Side-chain changes in a minibinder for a CopG family protein

A lone cysteine, set among acidic residues, marked the binding site on the target, a ribbon-helix-helix protein of the CopG family from Euryarchaeota. The binder was a helical miniprotein of 79 residues. All structures and outcomes described here were predicted by a structural model and, though plausible, have not been verified by experiment.

Target sequence: MSNTEFGVLVTDELVEELNELTEECVDLQASRSEVVEAILTAYFQSDVDHEARVRELIIRRRKGTL

Starting binder: SILDVIDEMLEKFPPPLRPLIERIKKTVEEAEKSSSEEAKKKKKKALKALLILAKIGVLFIDEEEVEEWIKEVKKELEE

Here is the predicted structure of the unmutated complex.
Amino acid sequence: MSNTEFGVLVTDELVEELNELTEECVDLQASRSEVVEAILTAYFQSDVDHEARVRELIIRRRKGTL
Amino acid sequence: SILDVIDEMLEKFPPPLRPLIERIKKTVEEAEKSSSEEAKKKKKKALKALLILAKIGVLFIDEEEVEEWIKEVKKELEE
């Protein structure tokens, strides 16, 4: 297994939320990358239709309802 | 109760996120045993993290259920 670094552009508010969640996990000694991996892993392990759910969330974000 | 909301989230969230929710639950439980200002701060911080996790639920849980959790967590933060 290998790790890949890549960049994305997200809002400052989202970064602050990610940092806040990571800080609450301090007793796990989890890094910000591990928190992101946990979220992504949870999503892809779920039973939802991943393409449809992501499409819906993108549309809601663009309309400002998310 | 807020602990009931947390338990419901533990049941519905996929396994990779459950350790995060468990840590938050323990923090809230311990903070509720004390009336100190430090305990109130810890509970408030844990509830803010819980709110972030509840919002993440839109990825794999029905929006109506997630919105109810968000409402309950916000109510607890105001108290």

Each step altered the baseline, meaning the best design up to that point.

Step 1. Changing P to N at position 16 and L to W at position 59 gave a poorer predicted binder and was not kept. Binder P16 had rested on target A38, T41 and A42, while binder L59 had met target Y43 and hydrogen-bonded through its backbone to target R53. The variant could not be placed reliably, so added polarity and excess bulk remained only possible causes.

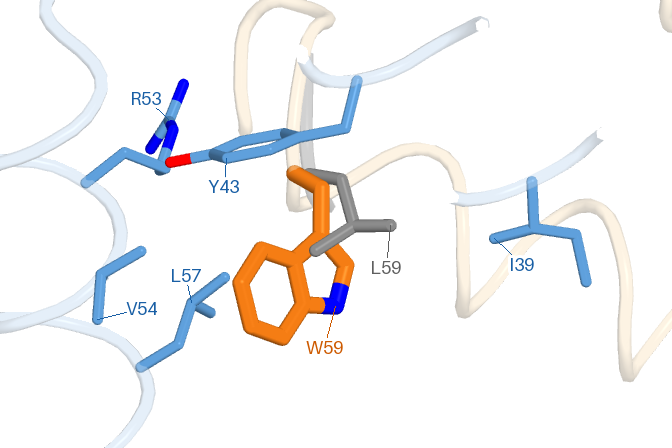
L to W at position 59 near target I39, Y43 and R53, with the old side chain gray, the new one orange and target residues blue. Only one of the repeated predictions is pictured each time, with dashes for its possible hydrogen bonds; a bond that most other predictions lack is treated as absent in the text.

Step 2. F to I at position 60, with E to K at position 63, scored below the baseline. The binder's loop residue F60 had covered target A42, Y43 and S46, and its E63 had formed a salt bridge with target R60. No dependable complex emerged, but losing the ring or bringing two positive charges together may have hurt.

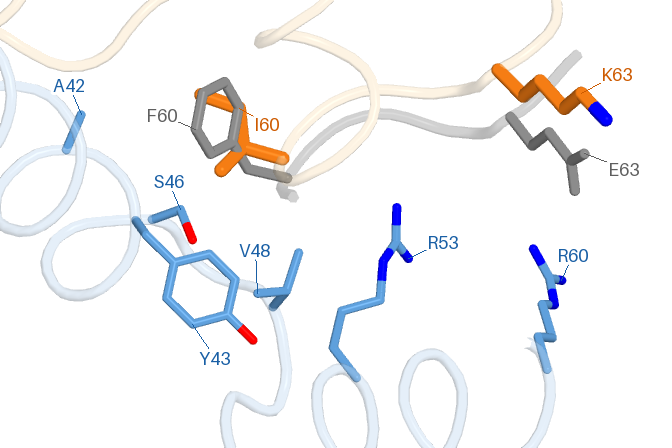
F to I at position 60 and E to K at position 63, with target A42, Y43, S46 and R60.

Step 3. K to R at position 48 left predicted binding about the same. In binder helix 3, lysine had only grazed target E20, whereas arginine lay against it in a salt bridge. The added pairing brought no clear benefit, and the baseline stood.

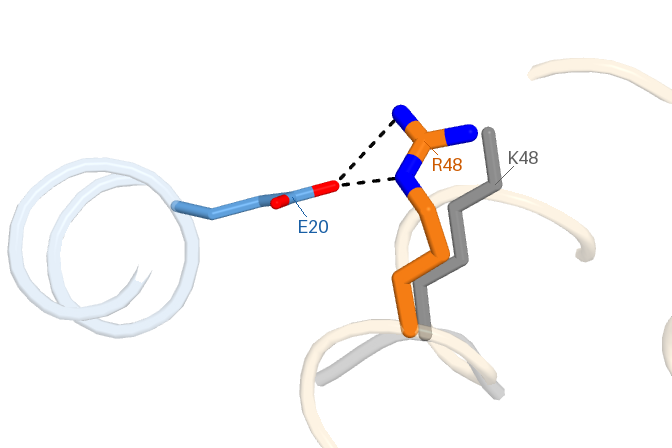
K to R at position 48, beside target E20.

Step 4. L to V at position 17 and L to I at position 59 were together predicted to impair binding severely. Binder L17, in helix 2, had sat on target A38, I39 and A42. Both replacements branch close to the backbone and perhaps fitted poorly, although the variant's placement was too uncertain to tell.

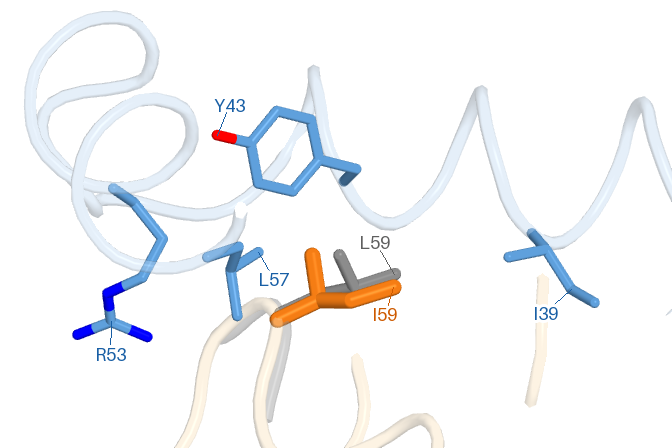
L to I at position 59, with target I39, Y43, R53 and L57.

Step 5. R to G at position 23 scored about level with the baseline and was not adopted. The binder lost its packing and salt bridge with target D27, which suggested that this pairing contributed little overall.

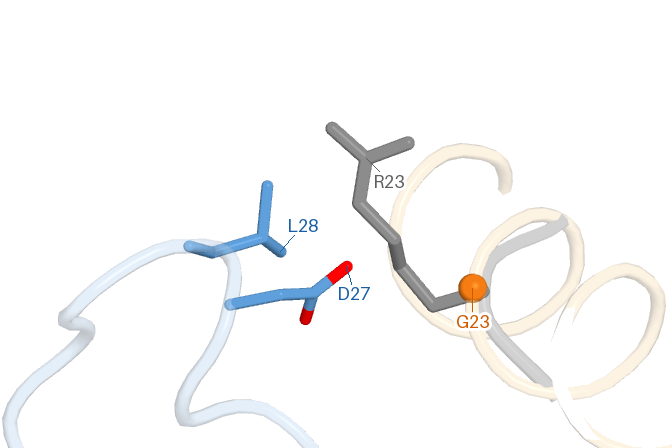
R to G at position 23, beside target D27 and L28.

Step 6. P to G at position 16, I to V at position 52 and L to I at position 53 made a poorer predicted binder. In helix 3, binder I52 had touched target E17 and E20, and binder L53 had touched target L21. Smaller or reshaped side chains may have loosened the packing, but there was no trustworthy complex to inspect.

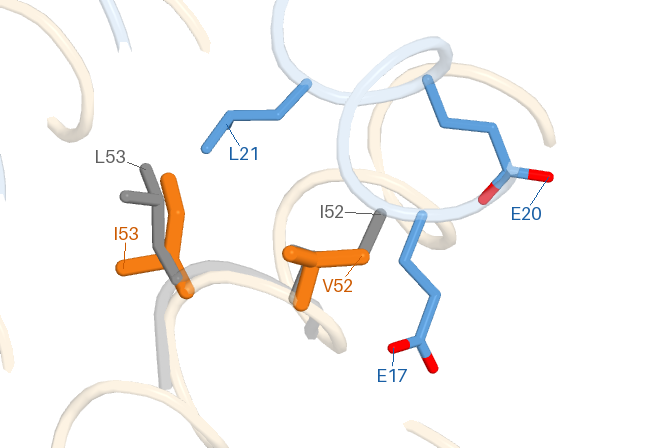
I to V at position 52 and L to I at position 53, with target E17, E20 and L21.

Step 7. With P to D at position 14 and I to V at position 52, the design scored below the baseline. Binder P14, in a loop, had leaned on target A42, a nonpolar partner ill suited to aspartate. The binding geometry was again unresolved, and the shorter side chain at position 52 could equally have been responsible.

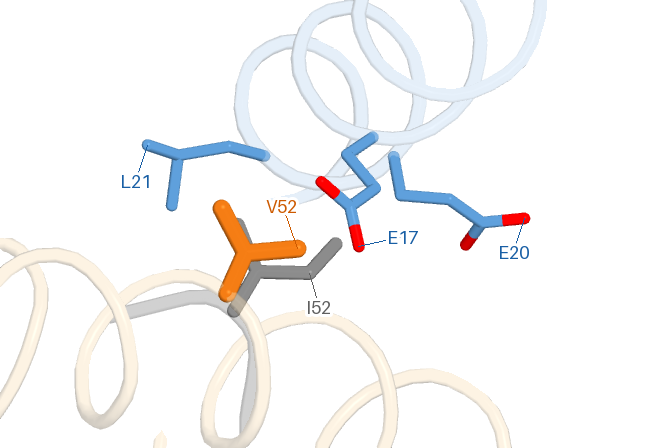
I to V at position 52, with target E17, E20 and L21.

Step 8. L to I at position 17, A to G at position 46 and I to A at position 56 were predicted to impair binding. Binder L17 and I56 had both contacted target I39, while binder A46 had only brushed target E24. With no reliable structure, poorer cover of target I39 and a more flexible helix 3 were tentative explanations.

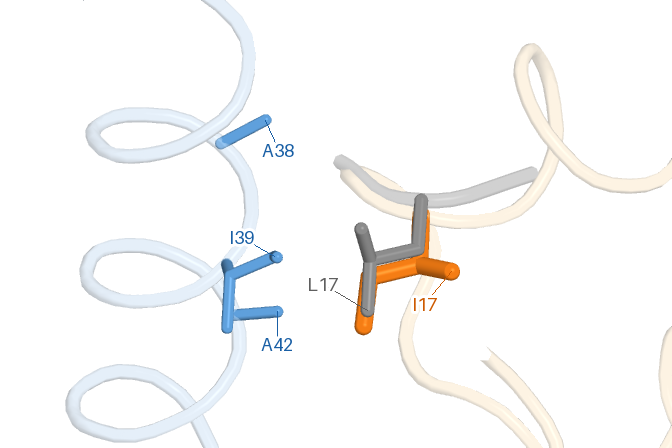
L to I at position 17, with target A38, I39 and A42.

Step 9. L to F at position 20 and T to K at position 27 produced a better predicted binder, which became the baseline. Both lay in helix 2. Leucine had reached only target C25, but the ring also spanned target L28, A30, V35 and A38. Threonine had scarcely met target E24, whereas lysine lay along it, paired with its charge and hydrogen-bonded to its backbone. Binder I24 also gained contact with target C25, while binder K45 lost a salt bridge to target E23. Broader nonpolar cover and charge pairing may both have helped.

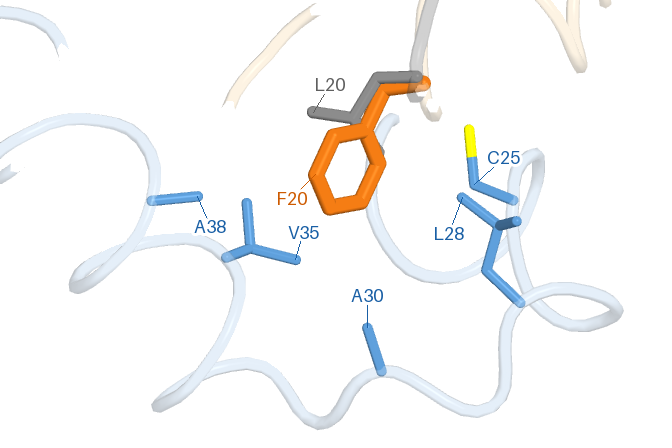
L to F at position 20, with target C25, L28, A30, V35 and A38.

Step 10. V to I at position 58 made no clear difference to predicted binding, so valine stayed. Either residue, late in binder helix 3, touched target L57 and hydrogen-bonded through its backbone to target R53. The extra carbon found no new partner.

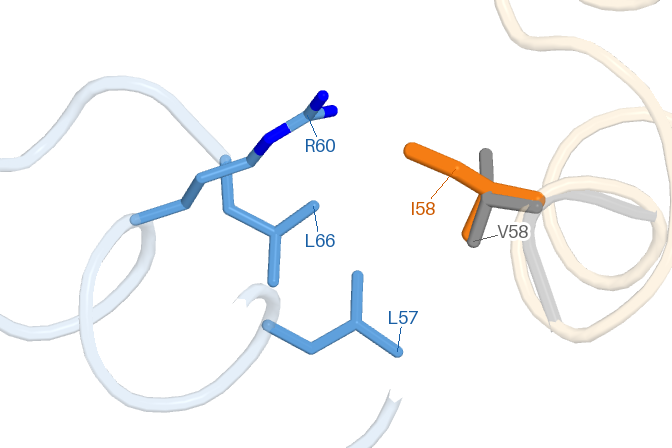
V to I at position 58, with target L57, R60 and L66.

Step 11. K to A at position 27, with K to R at position 55, scored below the baseline. Arginine preserved a salt bridge to target E17, but alanine gave up the bonds to target E24, and binder I24 left target C25. Losing binder K27 seemed the likelier cause, though it was not tested alone.

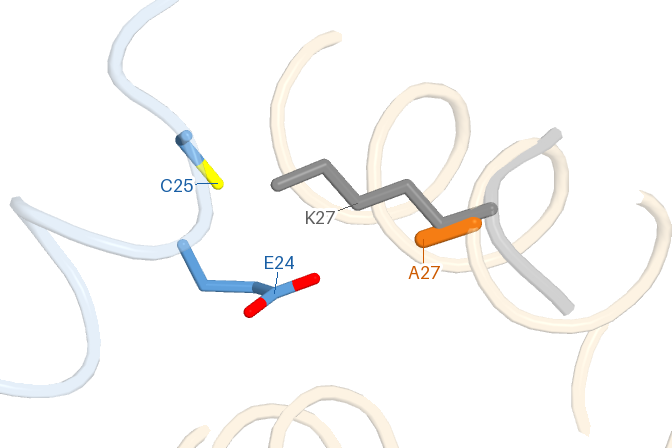
K to A at position 27, beside target E24 and C25.

Step 12. K to F at position 27, A to I at position 46 and V to A at position 58 yielded a far poorer predicted binder. Phenylalanine settled against target D27 in place of E24. Binder position 46 lost the backbone hydrogen bond it had by then formed with target E24, and binder A58 no longer reached target L57. The losses probably compounded one another.

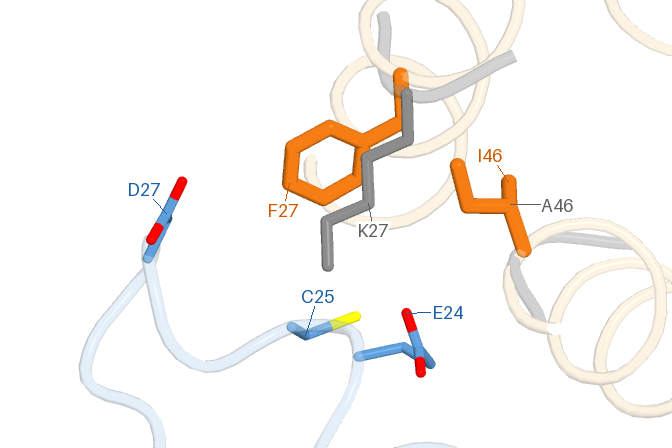
K to F at position 27 and A to I at position 46, with target E24, C25 and D27.

Step 13. K to D at position 48 and A to P at position 49 were predicted to impair binding. Aspartate put a like charge near target E20, and proline, though still against target E24, may have distorted helix 3. Binder helix 2 also lost contacts, including the hydrogen bond from its K27 to the backbone of target E24.

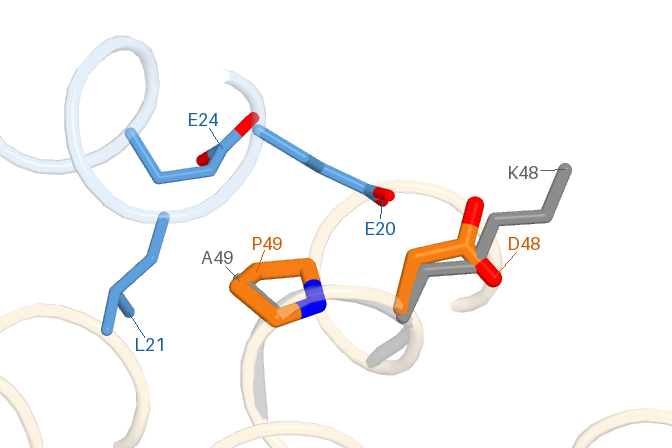
K to D at position 48 and A to P at position 49, with target E20, L21 and E24.

Step 14. R to V at position 23 scored above the baseline and was carried forward. Arginine had touched target D27 and L28, forming a salt bridge with the former, while valine nestled against target C25 and L28. Binder P19 now met target L28, and binder I24 met target E24. Since glycine had been neutral in an earlier baseline, the gain probably came from compact nonpolar packing more than from removing the charge.

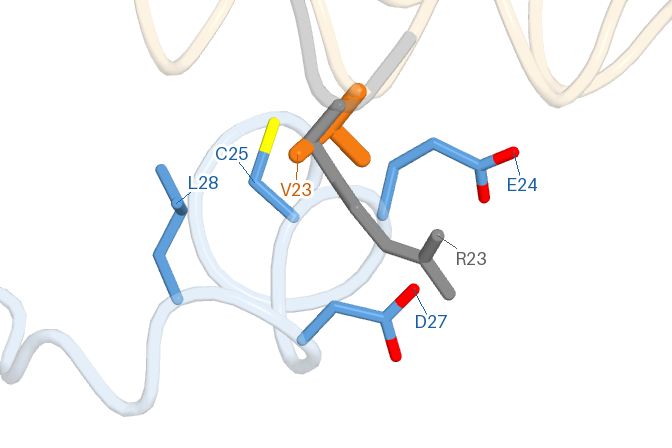
R to V at position 23, with target E24, C25, D27 and L28.

Step 15. V to I at position 58, tried on the new baseline, again left predicted binding essentially unchanged. The contacts with target R53 and L57 persisted, and valine was retained.

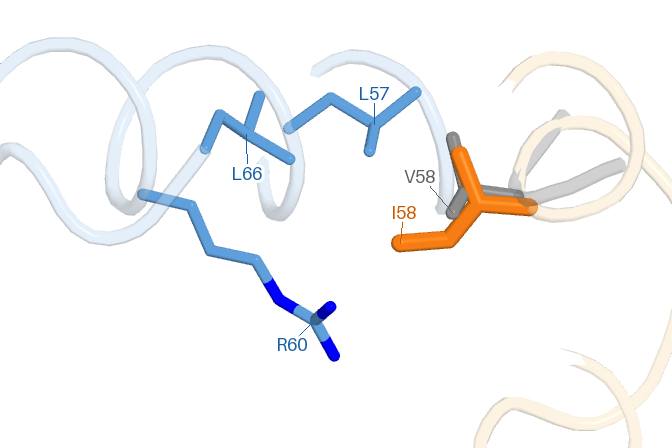
V to I at position 58, near target L57, R60 and L66.

Step 16. V to A at position 23 and K to T at position 27 scored far below the baseline. Alanine made no lasting contact, and threonine hardly reached target E24. Binder I24 and A46 lost their contacts too, suggesting that the whole region around target E24 and C25 had loosened.

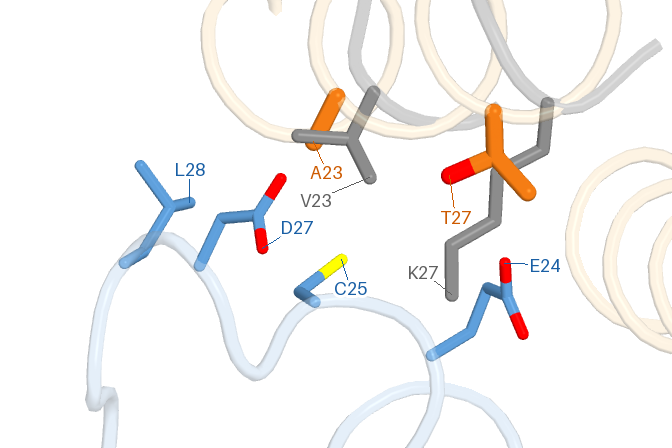
V to A at position 23 and K to T at position 27, with target E24, C25, D27 and L28.

Step 17. F to L at position 20, with I to A at position 52, gave a poorer predicted binder. Leucine kept target C25 but lost L28, V35 and A38, while alanine kept target E17 but lost E20 and L21. Both smaller side chains covered less surface, a plausible reason for the decline.

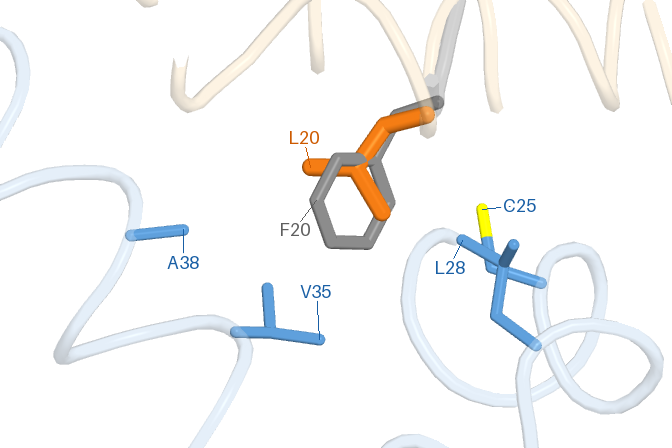
F to L at position 20, with target C25, L28, V35 and A38.

Step 18. S to G at position 34, K to R at position 48 and I to K at position 70 were predicted to improve binding, and all entered the baseline. Binder R48 formed a salt bridge with target E20. Positions 34, in a loop, and 70, in helix 4, had no stable target contact before or after. Because the arginine alone had been neutral in step 3, the contacts did not fully explain the gain.

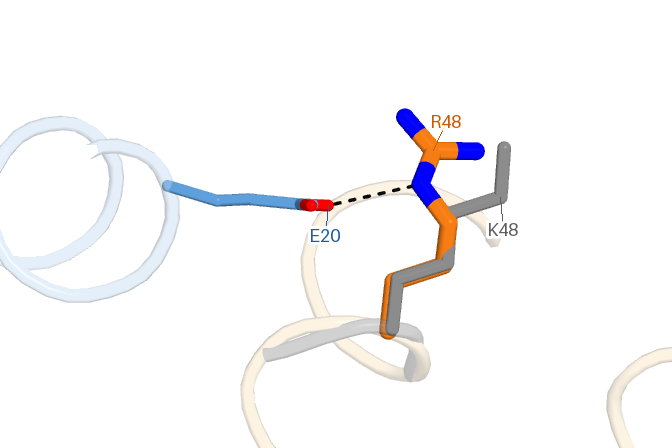
K to R at position 48, near target E20.

Step 19. K to H at position 27 and L to E at position 59 made a far poorer predicted binder. Histidine hydrogen-bonded to target E24 and D27 but lacked lysine's salt bridge. Glutamate paired with target R53, yet lost the backbone hydrogen bond to it and brought a charge against target Y43. The new polar contacts apparently did not repay these costs.

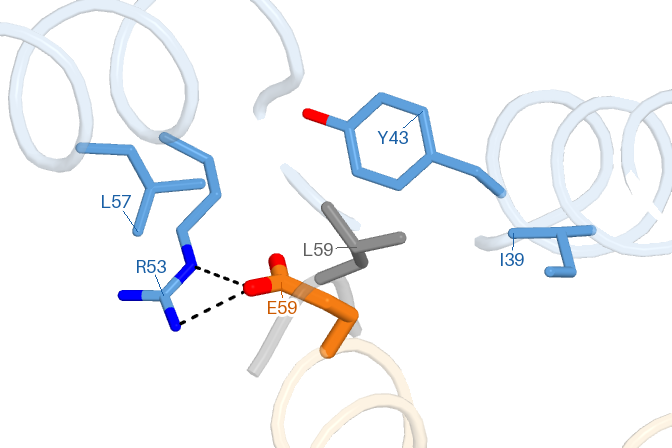
L to E at position 59, with target I39, Y43, R53 and L57.

The best design came from step 18 and was a far better predicted binder than the start. It carried the new residues F20, V23, K27, G34, R48 and K70.

Final binder: SILDVIDEMLEKFPPPLRPFIEVIKKKVEEAEKGSSEEAKKKKKKALRALLILAKIGVLFIDEEEVEEWKKEVKKELEE

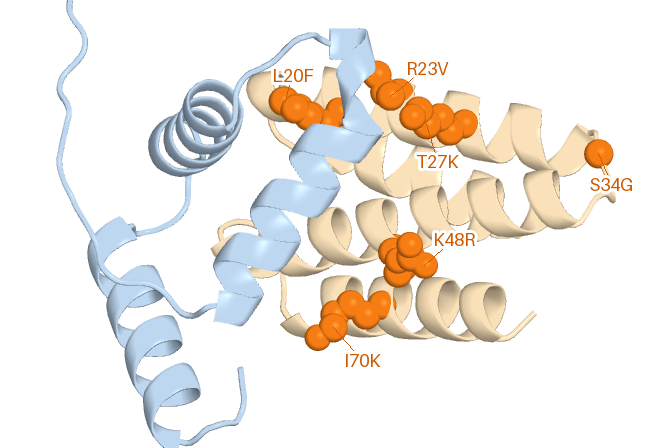
The final complex, with the target pale blue, the binder pale orange and side chains that differ from the start as orange spheres.

The predictions favored close nonpolar cover of target C25 and L28, supplied by an aromatic ring at binder position 20 and a compact branched side chain at 23, alongside a lysine at 27 to engage target E24. They also favored keeping the binder's nonpolar P14, P16, L17, I52, L53, I56, L59 and F60, although these were only changed in combination. Binder position 58 accepted valine or isoleucine, and positive side chains at 48 and 55 complemented target E20 and E17. Changes to avoid, on the evidence of those combinations, included shrinking the packing residues, putting proline within helix 3 and placing acids at binder positions 48 or 59. An extra salt bridge alone did not reliably improve predicted binding.